The target is a methyltransferase family protein from Solirubrobacter: MTAIAALPADALYGRLLASAAQHLDGSGPAPRARIRGADGVSAELPLDRWLAPADATDDAILADVQAPVLDMGCGPGRHLARLRELGKHGLGVDLSPVAVAFARERGATAISGSLWDEVPGRYRTILLLDGNIGIGGAPVLLLKRAVELLAPDGVIVVETDAAGVPTRRVRVRIEAPDMVSEWFRWARVGADDAALIAGRAGLRVRDRRELSGRTFVTLGRRP

The starting nanobody, numbered sequentially along its chain: QVQLVESGGALVQPGGSLRLSCAASGRTNPILMVRWYRQAPGKEREWVAYIMLSIDYILYEDSVKGRFTISRDDARNTVYLQMNSLKPEDTAVYYCAALAYISGGFRTYWGQGTQVTVSS

Computed backbone of the complex, before any changes:
């Protein structure tokens, strides 16, 4: 067994994004990375998808949102780039300075930092897509943070796991052939738990959509 | 279209130093990232280091960390790789690669390479 160095997750993520970007035009080796849970479950890390343009499902969601938009955990800016094409002003926040650099090159406005630190403005739409409701392993706390940034008439659009999938807190790490990340906290939120979790943050479910096997829940302030 | 030219490769003794240059010319599209690679005879090309130019974010491969340093001269559109404490294992053709965002996609441009030889 080799001694594999453990990196902070955002550092490994940035390195993997840089590698994936070269692969997209055929000039570099394909990165192989997974996200692994302490429970043994793993999945491929979809780096190529995050660097690609928004797909038809993304379009359906983004066409209906109202600017200004905050993308919490924006990564390399796939959604922000599409919002810009639609004429909708948005801001992204991500811990990875490498991811934010990719987002900015796509024409997006994004800041590198913690979503818990100062974020300018108030937003009519806040996005927690691609499982980002799971950031930090504390979905209720994350939603309360989103409420602090939400305009009075604003909504939060959350991508959950499908109905029937249990909500779980899990420790995960990123794994690549030569490198692993440190373990970090995450959560998977199933659609059946959306109303309970939203209620604990002072929100209610206003709408639920199923598009191409993906589940989206729109949350608003309680009356 | 971006053209890259590496220079500065030479024969040096172990423990010596070299500075490689990666000069960009051509289109005015901003370069997002410059990566350094090397390829020794009979081996696969391996990553050495990179810089994200817009934010001065630099990452080094473990085997060169502490010995190699990236710097830049924006007026000359040039990125440098300062190589100190050179070892015979550093002998390779060194390449730079630039990543740019053009017409909605990421595009990589490569230089032709410059030979570095470390021997007595």
């Amino acid at each position: 067994m080799t001694a594999i160095a453990a990196l902070p997750a955002d550092a490994l993520y940035g390195r993997l994004l840089a590698s994936a970007a070269q692969h997209l035009d055929g000039s570099g080796p394909a990165p192989r990375a997974r996200i692994r849970g302490a429970d043994g479950v793993s999945a491929e890390l979809p780096l190529d998808r995050w660097l690609a343009p928004a797909d038809a499902t993304d379009d359906a969601i983004l066409a209906d949102v109202q600017a200004p938009v905050l993308d919490m955990g924006c990564g390399p800016g796939r959604h922000l780039a599409r919002l810009r094409e639609l004429g909708k002003h948005g801001l992204g926040v991500d811990l990875s300075p490498v991811a934010v650099a990719f987002a900015r090159e796509r024409g997006a406005t994004a800041i590198s930092g913690s979503l818990w630190d100062e974020v300018p403005g108030r937003y009519r739409t806040i996005l927690l897509l691609d499982g980002n409701i799971g950031i930090g392993g504390a979905p209720v706390l994350l939603l309360k943070r989103a409420v602090e940034l939400l305009a009075p008439d604003g909504v939060i659009v959350v991508e959950t796991d499908a109905a029937g999938v249990p909500t779980r807190r899990v420790r995960v790490r990123i794994e690549a052939p030569d490198m692993v990340s440190e373990w970090f906290r995450w959560a998977r939120v199933g659609a059946d738990d959306a109303a309970l979790i939203a209620g604990r943050a002072g929100l209610r479910v206003r709408d639920r959509r199923e598009l191409s096997g993906r589940t989206f829940v729109t949350l608003g302030r309680r009356p | 279209q971006v053209q890259l030219v590496e220079s500065g490769g030479a024969l040096v003794q172990p423990g010596g130093s070299l500075r490689l240059s990666c000069a960009a010319s051509g289109r005015t599209n901003p370069i997002l990232m410059v990566r350094w690679y090397r390829q020794a005879p009979g081996k696969e090309r391996e990553w050495v280091a990179y810089i994200m130019l817009s934010i001065d974010y630099i990452l080094y491969e473990d085997s060169v960390k502490g010995r190699f340093t990236i710097s830049r001269d924006d007026a000359r559109n040039t990125v440098y790789l300062q190589m100190n404490s050179l070892k015979p294992e550093d002998t390779a053709v060194y390449y730079c690669a630039a990543l740019a965002y053009i017409s909605g996609g990421f595009r990589t441009y490569w230089g032709q390479g410059t030979q570095v030889t470390v021997s007595s």

Every structure and binding effect described here is computed, not measured.

## Step 1: Position 52

What happens when p.Met52Tyr puts an aromatic ring into the binder's CDR2? The variant is predicted to bind much more weakly than the start, which remains the baseline. Met52 rests against the target's Val98 and Phe102, whereas the tyrosine variant cannot be placed reliably. A rigid ring with a polar tip may fit this hydrophobic spot poorly.

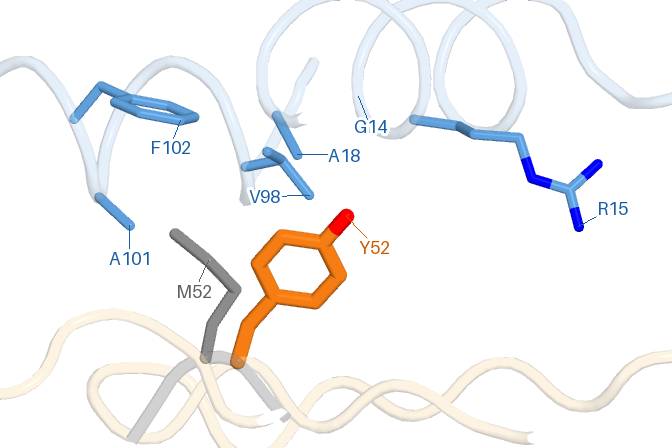
The p.Met52Tyr site, with the old side chain in gray, the new one in orange and target residues, including Val98 and Phe102, in blue. Each close-up shows one of several predicted models, with close polar atoms joined by dashes; some don't hold up in repeat predictions, and the text doesn't count them.

## Step 2: Position 106

How does p.Phe106Arg in CDR3 fare? Predicted binding is far weaker, so phenylalanine stays. Its ring lies against target residues Leu51, Phe102 and Arg106, and no dependable binding mode emerges with arginine. The likely cost is lost aromatic packing, plus a positive charge beside the target's own Arg106.

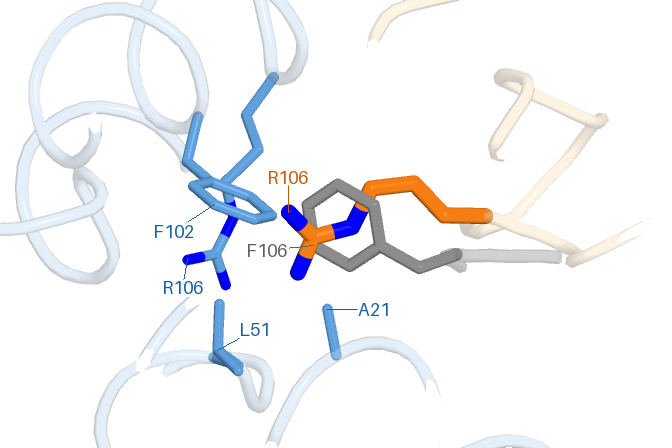
The p.Phe106Arg variant laid onto the baseline's pose, near target Leu51, Phe102 and Arg106.

## Step 3: Position 97

What does p.Ala97Leu do at the base of CDR3? This design is predicted to bind more weakly and is set aside. Binder Ala97 has no stable contact with the target, and the leucine variant's placement is uncertain, so the contacts do not explain the loss.

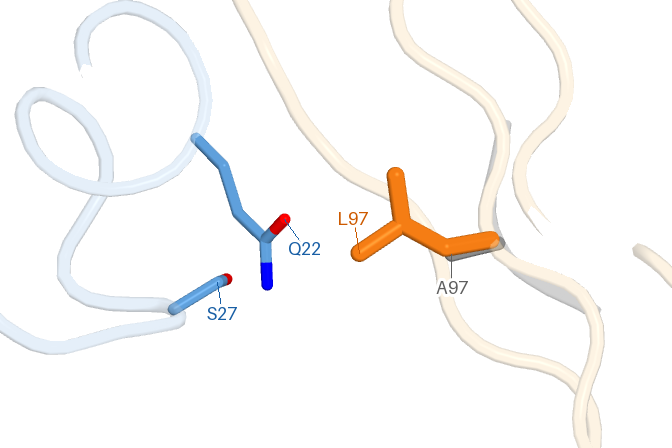
A close-up of p.Ala97Leu with target Gln22 and Ser27.

## Step 4: Position 108

What comes of trading a hydroxyl for a methyl in CDR3, with p.Thr108Val? The nanobody is predicted to bind much more tightly and becomes the baseline. Thr108 hydrogen-bonds through its backbone to the target's Asp25, while Val108 packs against both Gln22 and Asp25.

Elsewhere, binder Trp110 gains a hydrogen bond to Asp25, while binder Arg35 loses its bond to the target's Ala18 backbone and binder Tyr37 its bond to Gln22. A nonpolar group of similar size may seat this region snugly enough to outweigh those losses.

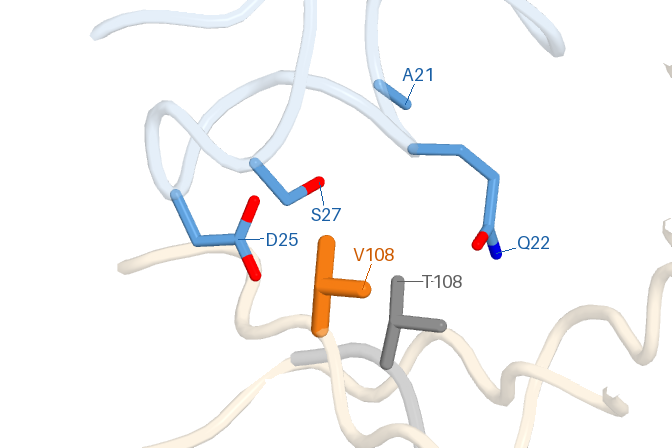
The p.Thr108Val site beside target Ala21, Gln22, Asp25 and Ser27.

## Step 5: Position 33

Does the conservative CDR1 swap p.Met33Leu make a difference? It does: the variant is predicted to bind more weakly, and the baseline stands. Met33 touches target Ala18. Leucine touches both Ala18 and Gln22, and binder Met52 additionally reaches target Ala101. These added contacts do not account for the result, though branched leucine may settle less comfortably than flexible methionine.

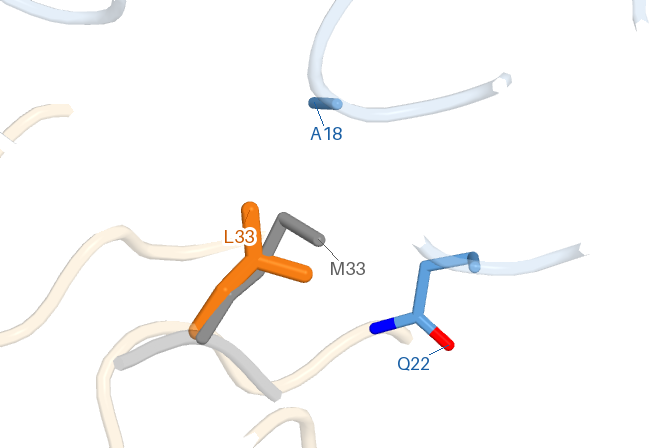
A view of p.Met33Leu with target Ala18 and Gln22.

## Step 6: Positions 33 and 106

What if one side chain shrinks and another grows, as in p.Met33Thr/p.Phe106Trp? Predicted binding is essentially unchanged, and neither mutation is kept. Thr33 gives up the contact with target Ala18. Trp106 still meets target Phe102 and Arg106, adds Leu24 and Glu105, and replaces packing against Leu51 with a hydrogen bond to its backbone.

The binder's Met52 and Ile55 pick up target Ala101 and Val98, respectively, while its Val108 loses Gln22. Gains and losses may cancel, but the two mutations' effects cannot be separated.

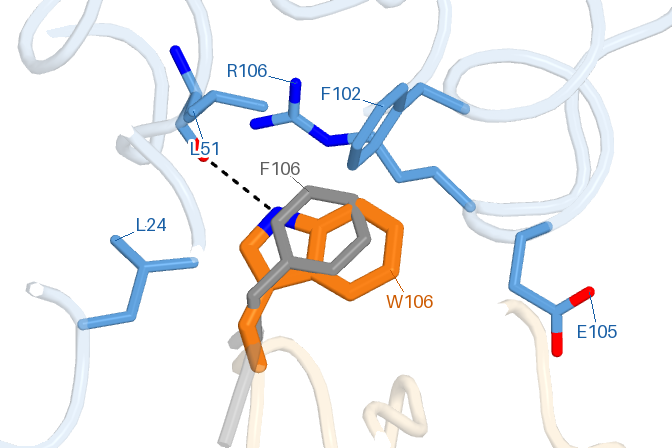
The p.Phe106Trp site among target Leu24, Leu51, Phe102, Glu105 and Arg106.

## Step 7: Positions 35 and 54

How does the binder respond to p.Arg35Asn/p.Ser54Leu, spanning CDR1 and CDR2? It is predicted to bind far more weakly, so the pair is dropped. In the baseline, Arg35 leans on target Gln22 and Ser54 only grazes target Ala101. The variant has no trustworthy modelled arrangement. Asparagine may be too short to replace arginine, although the bulkier leucine could also be responsible.

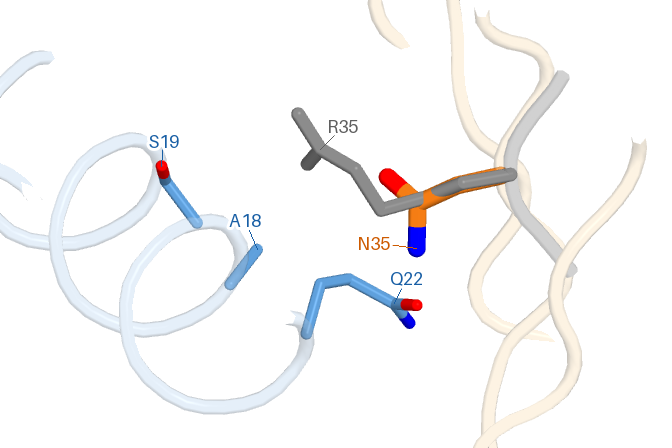
A close-up of p.Arg35Asn with target Ala18, Ser19 and Gln22.

## Step 8: Positions 54 and 59

What about two CDR2 mutations, p.Ser54Ala/p.Leu59Trp? Weaker binding is predicted, leaving the baseline as it is. Ala54 lacks serine's faint contact with target Ala101, and Trp59 sits against target Arg15 just as leucine does. The larger ring finds no new partner, but the contacts do not reveal which mutation is costly.

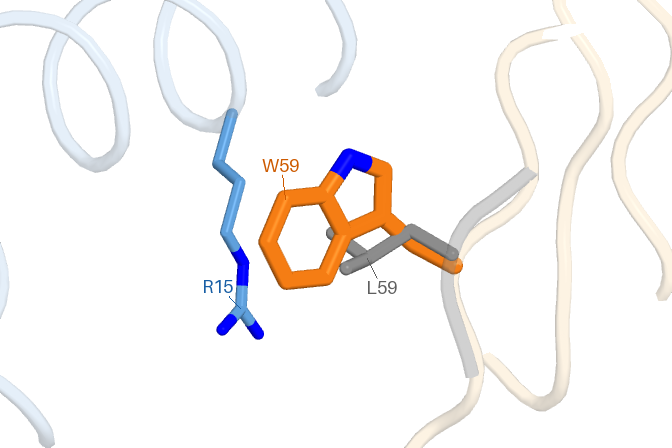
The p.Leu59Trp site next to target Arg15.

## Step 9: Positions 35 and 98

Where does p.Arg35Gly/p.Ala98Ser, in CDR1 and CDR3, leave the design? It is predicted to bind much more weakly and is not carried forward. Arginine's packing against target Gln22 dwindles to a marginal touch with glycine, and Ser98 loses alanine's slight contact with the same residue. Together with step 7, this suggests that the long Arg35 side chain matters, though neither step changes it alone.

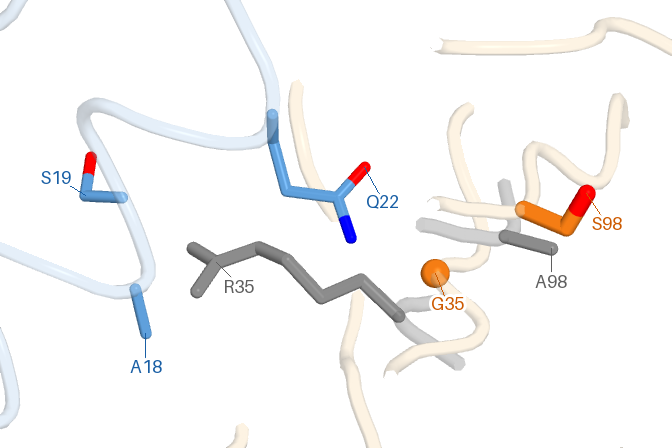
The p.Arg35Gly/p.Ala98Ser pair with target Ala18, Ser19 and Gln22.

## Step 10: Position 108 again

How does a ring compare with valine in p.Val108His? The prediction is for far weaker binding, so valine remains. Val108 fits against target Gln22 and Asp25, while the histidine variant finds no convincing position on the target. Given that threonine also trails valine, this site seems to prefer a side chain that is both compact and nonpolar.

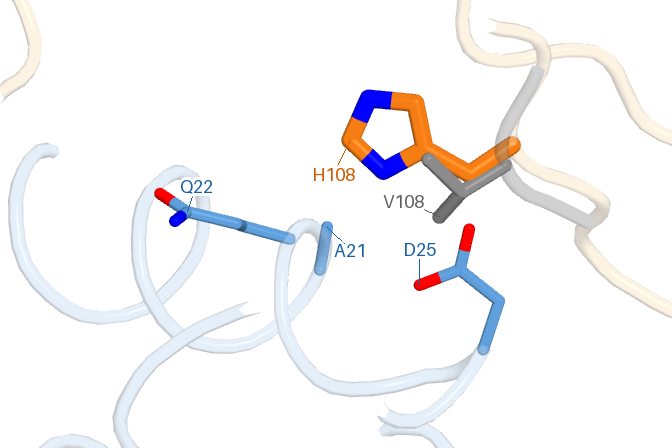
A view of p.Val108His with target Ala21, Gln22 and Asp25.

## Step 11: Position 106 again

What is the effect of an aliphatic side chain in p.Phe106Ile? This variant is predicted to bind much more weakly and is discarded. Its placement is too uncertain to say what replaces the ring's contacts around target Phe102 and Arg106. Hydrophobicity alone appears insufficient: isoleucine and arginine both do badly, while aromatic tryptophan is tolerated, at least alongside Thr33.

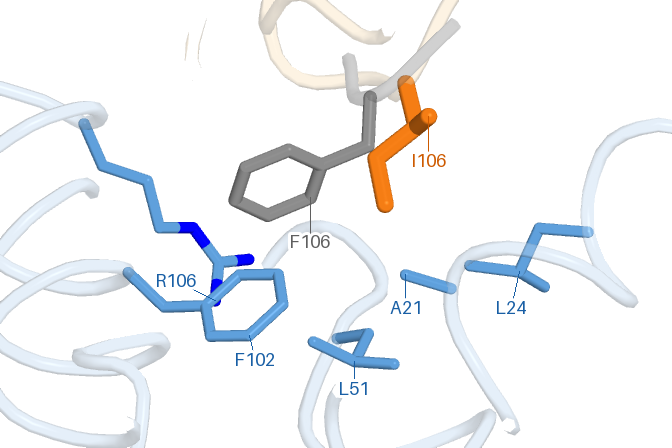
The p.Phe106Ile site among target Leu24, Leu51, Phe102 and Arg106.

## Step 12: Positions 32 and 105

What follows from enlarging residues in CDR1 and CDR3 with p.Leu32Phe/p.Gly105Arg? The design is predicted to bind more tightly, and both mutations join the baseline. Phe32 meets the same target residues as leucine, namely Ala101, Phe102 and Glu105. Arg105 reaches target Pro53, where glycine has no lasting contact.

Meanwhile, binder Phe106 gains target Glu105, and binder Ile55 loses target Pro97. Broader coverage by the ring, arginine's reach or both could explain the gain.

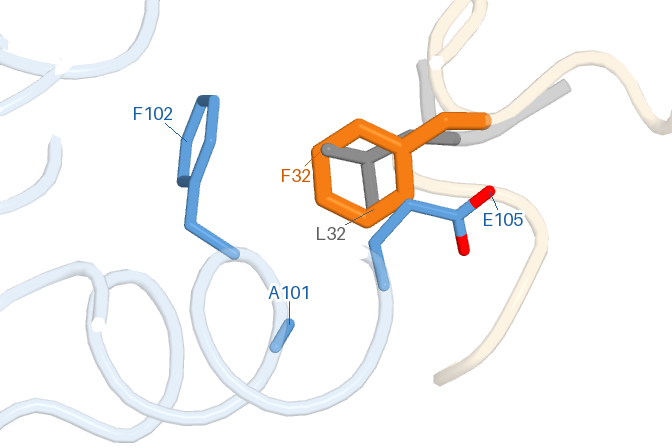
A close-up of p.Leu32Phe with target Ala101, Phe102 and Glu105.

## Step 13: Position 52 again

How does the branched side chain of p.Met52Ile compare in CDR2? Tighter binding is predicted, making this the new baseline. Ile52 keeps methionine's contact with target Val98 but not with Phe102, and the backbone of binder Ala98 gains a hydrogen bond to target Gln22. Unlike bulky tyrosine, a compact hydrophobic residue may help the rest of the interface settle.

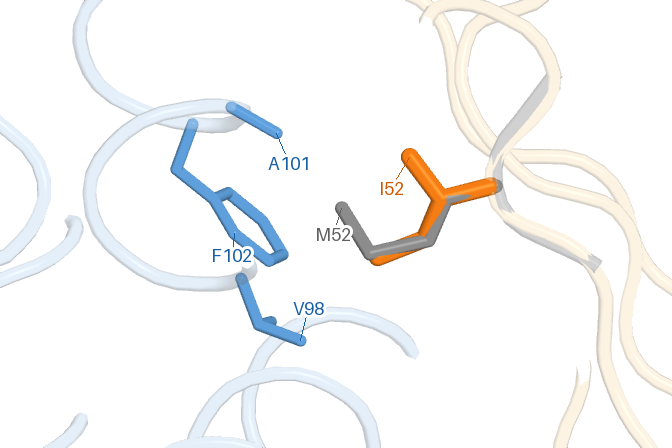
The p.Met52Ile site beside target Val98, Ala101 and Phe102.

## Step 14: Positions 55 and 99

What does p.Ile55Met/p.Leu99Lys do across CDR2 and CDR3? The nanobody is predicted to bind far more weakly, and the baseline holds. Ile55 contacts target Ala101, and Leu99 nestles against target Ala21 and Phe102. The variant yields no reliable complex. Putting lysine's charge against those nonpolar residues is a plausible cause, but a contribution from Met55 cannot be excluded.

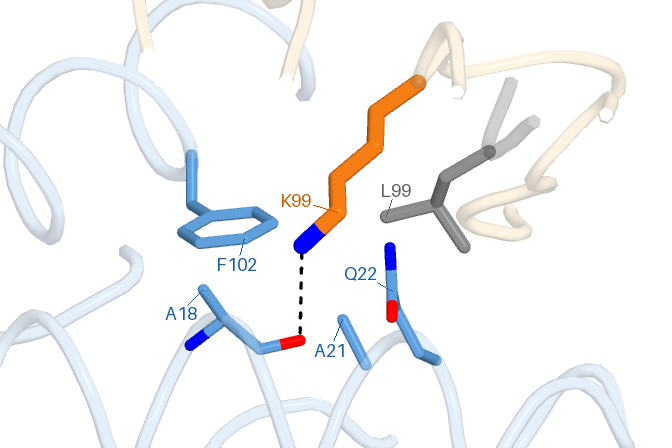
A view of p.Leu99Lys with target Ala18, Ala21, Gln22 and Phe102.

## What this target wants

The best design carries p.Leu32Phe/p.Met52Ile/p.Gly105Arg/p.Thr108Val. It has a confidently modelled interface and is predicted to bind much more tightly than the start.

Its sequence: QVQLVESGGALVQPGGSLRLSCAASGRTNPIFMVRWYRQAPGKEREWVAYIILSIDYILYEDSVKGRFTISRDDARNTVYLQMNSLKPEDTAVYYCAALAYISGRFRVYWGQGTQVTVSS

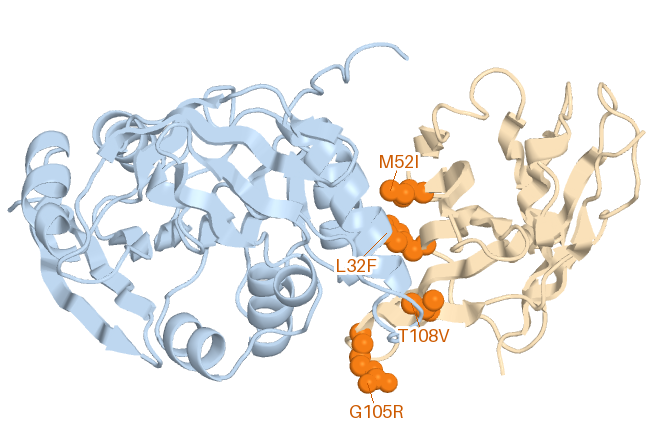
The whole final complex, with the target in pale blue, the binder in pale orange and side chains that differ from the start as orange spheres.

The predictions favor a binder that packs closely against two helical stretches of the target, Arg15 to Gln22 and Val98 to Arg106. At the end of the first, a small nonpolar valine at binder position 108 gives the clearest gain, meeting target Gln22 and the loop residue Asp25. The binder's Arg35, Tyr37, Ala97 and Ala98 also gather around Gln22, and its Trp110 hydrogen-bonds to Asp25. Against target Ala18, methionine is preferred to leucine at binder position 33.

Along the second stretch, the favored binder has a compact aliphatic residue at 52 and an aromatic ring at 106, with Leu99 bridging the two helices. Its Phe32 and Arg105 are supported only as a pair, and Arg105 is not among the final design's steady contacts.

The predictions argue against tyrosine at binder position 52, leucine at 97, arginine or isoleucine at 106, and polar residues at 108. Paired mutations also caution against shortening Arg35 or putting a charge at 99. Throughout, a side chain's shape and chemistry appear to be a better guide than how many target residues it touches.